Interviewer: The target is a bacteriophage protein: MMGFRFGSALGSFYILPGNGGWEATFGNAVLGAFSCPEHAADHISRGDCPQLSDLDTATLEVPHEIAEWEVVHV

The starting binder is this nanobody: EVQLVESGGGLVQPGGSLTLSCAASGFTFSTYNMAWYRQAPGKKRELVAGVDRGGSAQYMDSVKGRFTISRDNAKNSVYLQMNSLRAEDTAVYYCAAINPSKGPKLYWGQGTLVTVSS

Predicted complex (target, then binder):
Amino acid sequence: MMGFRFGSALGSFYILPGNGGWEATFGNAVLGAFSCPEHAADHISRGDCPQLSDLDTATLEVPHEIAEWEVVHV
Amino acid sequence: EVQLVESGGGLVQPGGSLTLSCAASGFTFSTYNMAWYRQAPGKKRELVAGVDRGGSAQYMDSVKGRFTISRDNAKNSVYLQMNSLRAEDTAVYYCAAINPSKGPKLYWGQGTLVTVSS
Repeated sequence: MMGFRFGSALGSFYILPGNGGWEATFGNAVLGAFSCPEHAADHISRGDCPQLSDLDTATLEVPHEIAEWEVVHV
Repeated sequence: EVQLVESGGGLVQPGGSLTLSCAASGFTFSTYNMAWYRQAPGKKRELVAGVDRGGSAQYMDSVKGRFTISRDNAKNSVYLQMNSLRAEDTAVYYCAAINPSKGPKLYWGQGTLVTVSS
């Protein structure tokens, strides 16, 4: 099973398959569910993650294109 | 209680160097990722550098090659070596800590002022 990872200065983001779609996480925080990994990566890169309160993910240089993420196997 | 105490700020000429220190207490330092942020007047606070609990460092593009972040788990401290300083580096510098496995909360210090001026 294939997923995606990006390691930021403050922790790792994962985009993993589940429940008929893709789930984005940072540590124990669920950031959202998406129909495709591309939408998840774009969402995180724009800083639309209220679950992370004080952490603005737009400042972490998260790639908006999934092709720049590390492919991982789970 | 989580505490982060920055020190080492001051007035320095362009091209100069300065070392910032952050002493941490109230949490298991070795399990936290550490970072330096800065905020210039009228601007948003921005990430400068981070070092994860394994010692891997990341830098914003404007400071790569000039700044070095490091940590000393024995001293519960994180450092920022700043070289080739420019006027645009003038800001209050904040130490920050997070353990994503315990939650998304980012802990902040009170800040230390760095002024780069002729």

Designer: Every structure and binding outcome here is computed, not measured.

Interviewer: Numbering sequentially along each chain, does the binder hold on more tightly with glycine in place of its Ser101?

Designer: Seemingly not; its predicted grip stays similar, so the start remains our reference, the best design so far. This CDR3 position hydrogen-bonds to target Asn28 through its backbone, which glycine also does.

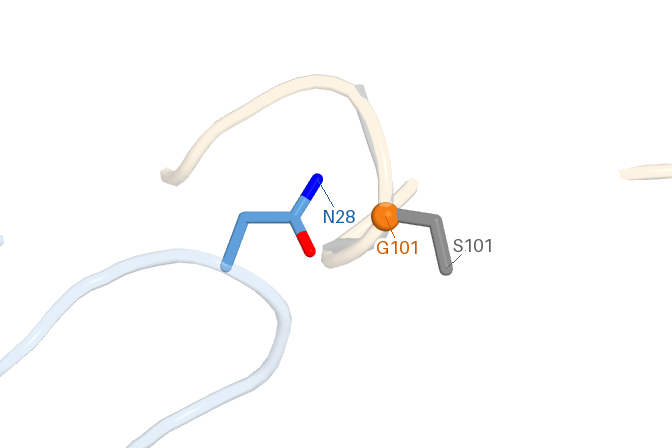
Glycine in place of Ser101 near target Asn28, with the old side chain gray, the new residue orange and the target blue. Here and below, any dashes link polar atoms that lie close in one sampled model; the text follows the consensus of the predictions, so the two can differ.

Interviewer: Would you expect tyrosine in place of Gln58 and lysine in place of Leu106 to loosen the binder's hold?

Designer: Yes, the modelled hold loosens. Gln58, in CDR2, hydrogen-bonds to the target backbone at Gly7 and Ala9, while Leu106 grazes target Leu10, Asp54 and Leu55. Losing the amide or adding a charge could hurt, but no reliable pose emerges.

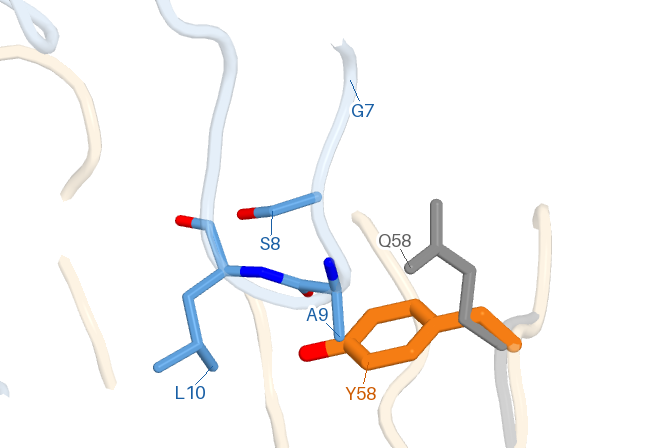
Tyrosine in place of Gln58, overlaid on the reference pose near target Gly7 to Leu10.

Interviewer: Should phenylalanine in place of Asn33, glutamine in place of Pro104 and asparagine in place of Leu106 leave binding intact?

Designer: They are predicted to worsen it. Asn33, in CDR1, hydrogen-bonds to the backbone of target Leu10, and Pro104 rests against target Leu52. Phenylalanine's ring cannot make that bond, and polar replacements may suit the target's leucines poorly, though their placement is uncertain.

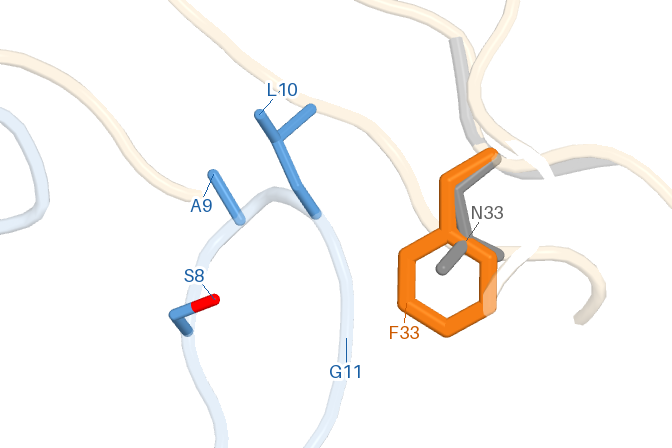
Phenylalanine in place of Asn33, overlaid on the reference pose near target Ser8 to Gly11.

Interviewer: Should a design with tyrosine in place of Asn33 and leucine in place of Pro100 bind worse than the reference?

Designer: Yes, it is predicted to, and it has no dependable pose. Pro100 lies against target Phe26 and shares a backbone hydrogen bond with target Asn28. Leucine might make CDR3 floppier, but either change could be responsible.

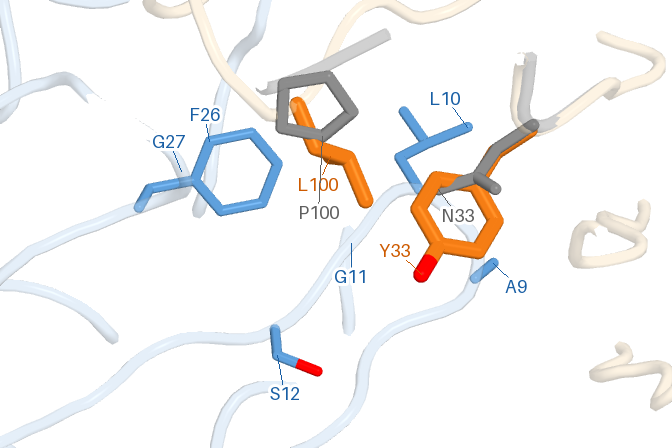
Leucine in place of Pro100 and tyrosine in place of Asn33, overlaid on the reference pose near target Leu10 and Phe26.

Interviewer: What would you expect from glutamine in place of Asn33, phenylalanine in place of Gln58 and leucine in place of Pro104?

Designer: Probably weaker binding, the prediction says. One amide that bonds to the target backbone is lengthened, another is removed, and a rigid proline goes. Without a trustworthy pose, the cause stays open.

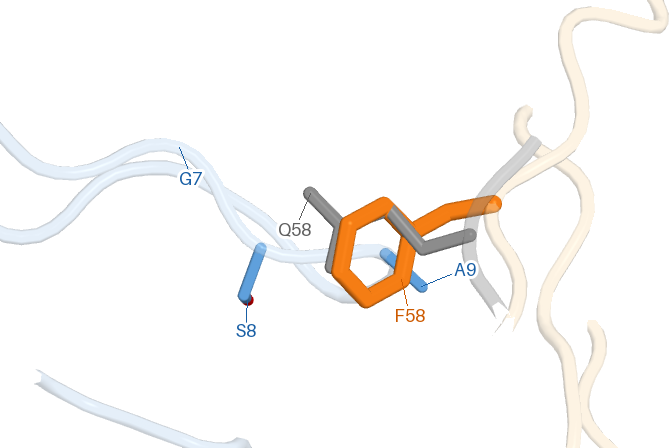
Phenylalanine in place of Gln58, near target Gly7, Ser8 and Ala9.

Interviewer: Does the binder hold more tightly with arginine in place of Gly50, alanine in place of Pro100 and arginine in place of Pro104?

Designer: Seemingly not; its predicted grip loosens and its placement is unclear. Gly50, in CDR2, just brushes target Ala9, so arginine may not fit. Both prolines also leave hydrophobic partners, target Phe26 and Leu52.

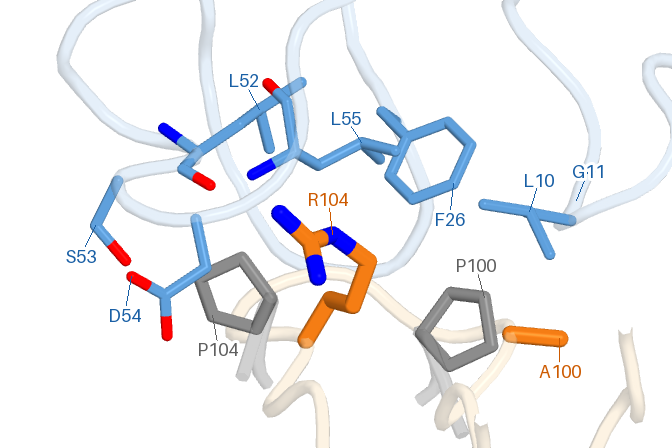
Arginine in place of Pro104 and alanine in place of Pro100, overlaid on the reference pose near target Phe26 and Leu52.

Interviewer: Would tyrosine in place of Asn33, asparagine in place of Gly50 and serine in place of Pro104 loosen the hold?

Designer: Yes, the computed hold loosens, with no settled pose. Two enlarged residues might crowd target Ala9 and Leu10, and serine offers target Leu52 less nonpolar surface.

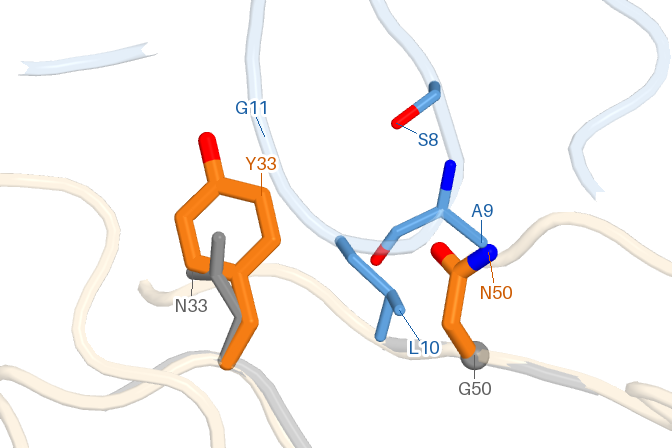
Tyrosine in place of Asn33 and asparagine in place of Gly50, overlaid on the reference pose near target Ser8 to Gly11.

Interviewer: Should threonine in place of Ala57 and glutamine in place of Gly103 leave binding intact?

Designer: They are predicted to improve it, and both enter the reference. Neither position steadily touches the target before or after, so the effect may be indirect. Binder Asn33 and Asp52 now meet target Ala9, while Gln58 trades its contacts with target Gly7 and Ser8 for a hydrogen bond to the backbone of target Leu60.

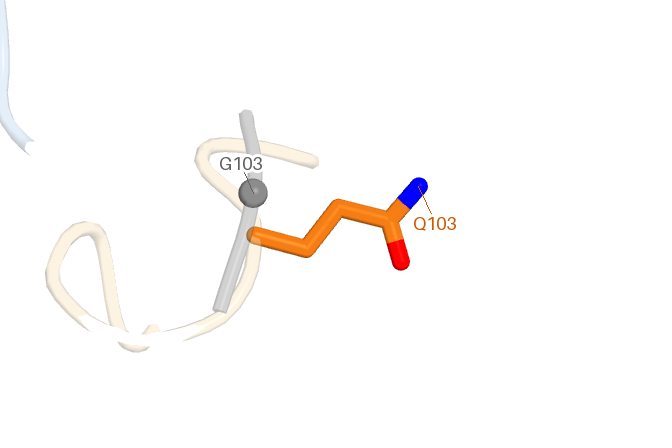
Glutamine in place of Gly103, with no target residue close enough to draw.

Interviewer: Should a design with tyrosine in place of Asn33, phenylalanine in place of Tyr59 and threonine in place of Lys102 bind worse than the reference?

Designer: No, it is predicted to bind far better, and all three carry forward. Tyr33 gives up asparagine's hydrogen bonds but covers target Ala9, Leu10 and now Gly11. Framework Tyr37 gains packing and a hydrogen bond with target Thr59, and Gln58 shifts its bonding to target Ser8. Binder positions 59 and 102 make little contact either way, though this design alone cannot apportion credit.

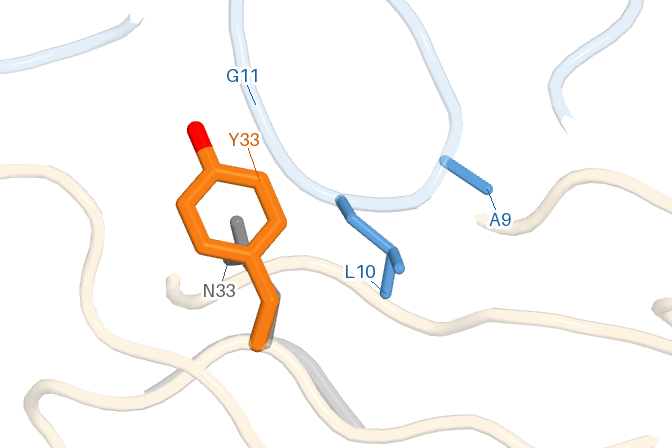
Tyrosine in place of Asn33, near target Ala9, Leu10 and Gly11.

Interviewer: What would you expect from leucine in place of Tyr33, histidine in place of Pro104 and threonine in place of Lys105?

Designer: Much weaker predicted binding, with no reliable pose. In the reference, Pro104 touches target Ala29 and pairs backbones with target Ser53, while Lys105 forms a salt bridge with target Asp54. Threonine lacks that charge, but losing either ring could matter too.

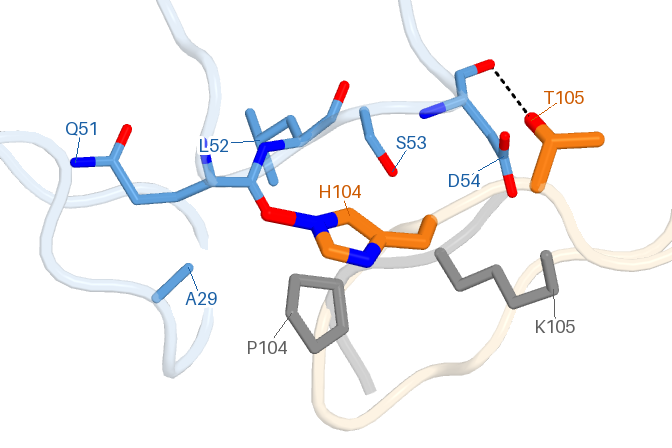
Histidine in place of Pro104 and threonine in place of Lys105, near target Ala29, Ser53 and Asp54.

Interviewer: Does the binder hold more tightly with just asparagine in place of Tyr33?

Designer: Seemingly not; its modelled grip loosens sharply. Asparagine regains hydrogen bonds to the backbone of target Ala9 and Leu10, but contact with target Gly11 disappears, and binder Tyr37 leaves target Thr59. This isolates tyrosine's contribution and suggests that its broad ring seats the binder better than those bonds do.

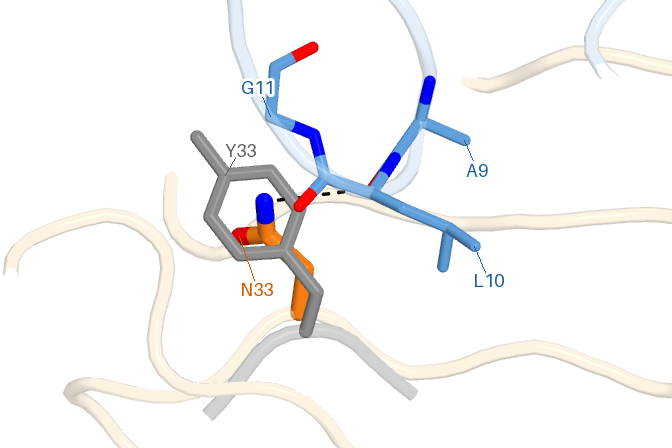
Asparagine in place of Tyr33, near target Ala9, Leu10 and Gly11.

Interviewer: Would leucine in place of Tyr33 and tyrosine in place of Leu106 loosen the hold?

Designer: Yes, greatly, in the prediction, leaving the pose uncertain. Leu106 in the reference nestles against target Leu10, Asp54 and Leu55. Tyrosine may be too bulky there, while leucine at 33 lacks a flat face.

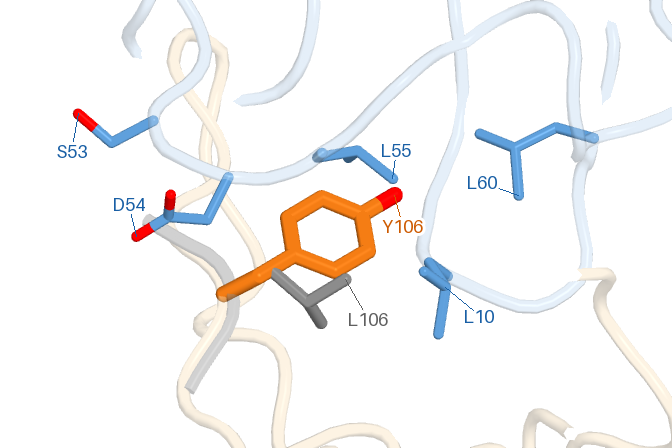
Tyrosine in place of Leu106, overlaid on the reference pose near target Leu10, Asp54 and Leu55.

Interviewer: Should valine in place of both Tyr33 and Ile98, with histidine in place of Lys105, leave binding intact?

Designer: They are predicted to make it far worse. Two side chains touching target Leu10 shrink, and mostly neutral histidine is probably a poorer partner for target Asp54. The new contacts are unresolved.

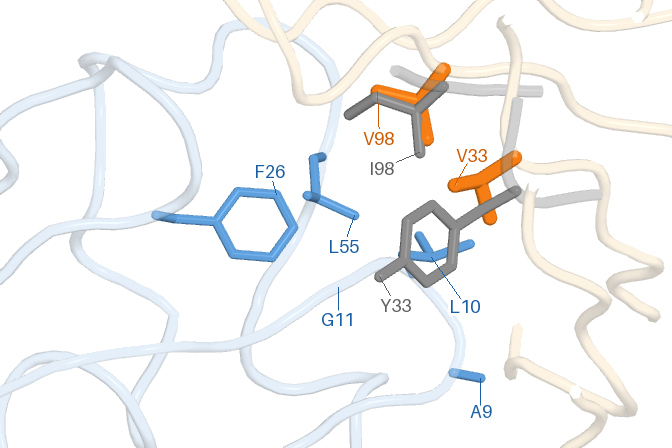
Valine in place of both Tyr33 and Ile98, near target Leu10, Phe26 and Leu55.

Interviewer: Should a design with tryptophan in place of Tyr33 bind worse than the reference?

Designer: Yes, far worse by prediction, with no convincing pose. Aromatic character alone seems insufficient: the double ring may be too wide against target Ala9 to Gly11.

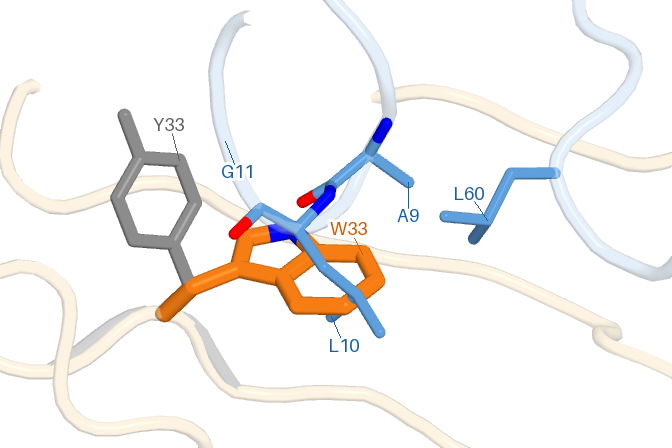
Tryptophan in place of Tyr33, overlaid on the reference pose near target Ala9 to Gly11 and Leu60.

Interviewer: What would you expect from arginine in place of Ser101?

Designer: Stronger predicted binding, so this becomes the reference. Both residues make the same backbone hydrogen bond to target Asn28, so the contacts do not explain the gain.

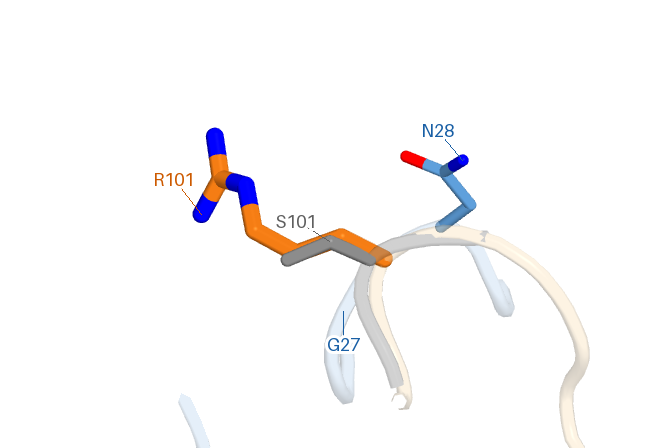
Arginine in place of Ser101, near target Gly27 and Asn28.

Interviewer: Does the binder hold more tightly with isoleucine in place of Pro100 and serine in place of Arg101?

Designer: Seemingly not; its computed grip loosens greatly, and it has no clear pose. The previous reference has one despite carrying Ser101, which points to isoleucine. Proline may shape the loop to meet target Phe26 and Asn28.

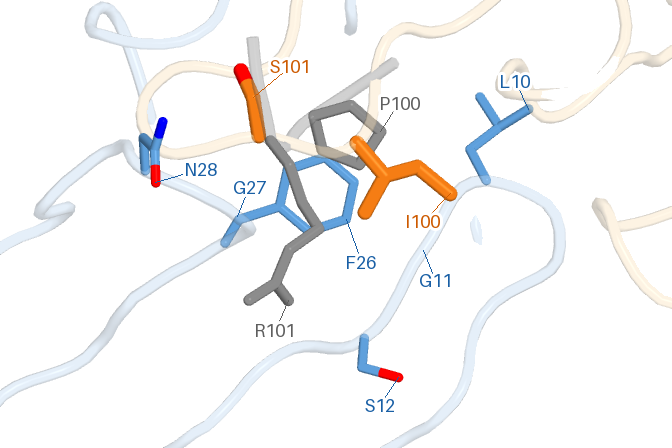
Isoleucine in place of Pro100 and serine in place of Arg101, overlaid on the reference pose near target Phe26 and Asn28.

Interviewer: Would arginine in place of Leu106 loosen the hold?

Designer: Yes, the predicted hold is far looser. Leu106 sits against target Leu10 and Leu55, its backbone bonded to that of target Ser53. Arginine cannot be placed reliably, but its charge probably suits this greasy patch poorly, despite target Asp54 nearby.

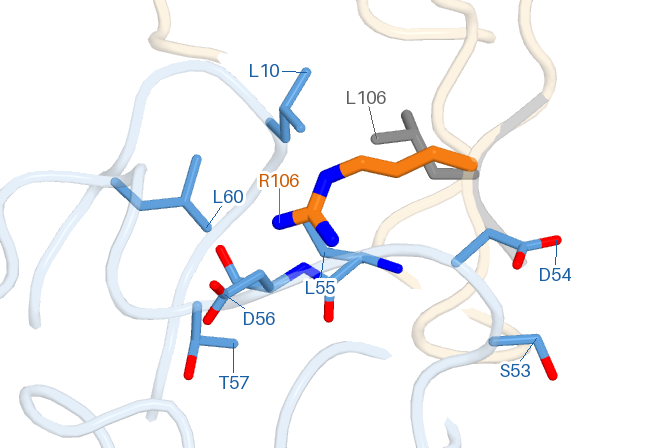
Arginine in place of Leu106, overlaid on the reference pose near target Leu10, Asp54 and Leu55.

Interviewer: Which design comes out best?

Designer: The one carrying Tyr33, Thr57, Phe59, Arg101, Thr102 and Gln103: EVQLVESGGGLVQPGGSLTLSCAASGFTFSTYYMAWYRQAPGKKRELVAGVDRGGSTQFMDSVKGRFTISRDNAKNSVYLQMNSLRAEDTAVYYCAAINPRTQPKLYWGQGTLVTVSS

It is predicted to bind far better than the start, with moderate confidence in its interface.

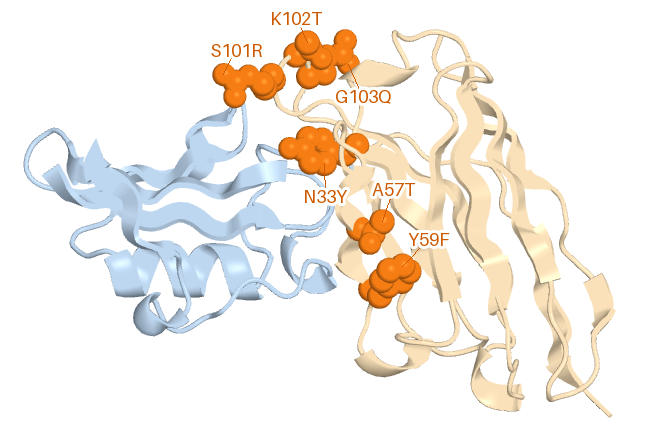
The whole final complex, target pale blue and binder pale orange, with side chains that differ from the start as orange spheres.

Interviewer: What does this target want from a binder?

Designer: The predictions favor close packing around target Leu10, using tyrosine at binder position 33 and aliphatic side chains at 98 and 106. In CDR3, they favor Pro100 against target Phe26, Pro104 against target Ala29 and Leu52, backbone hydrogen bonds to target Asn28 and Ser53, and a positive Lys105 facing target Asp54. Arginine is preferred at 101, for unclear reasons. Around these, binder Gln58 touches target Ala9, and framework Tyr37 and Trp108 hydrogen-bond to target Thr59 and the backbone of target Asp54, respectively.

The predictions argue most clearly against asparagine or tryptophan at 33, arginine at 106 and isoleucine at 100. Keeping Gly50, Gln58, Ile98, Pro104 and Lys105 looks prudent, though that evidence comes only from combined changes.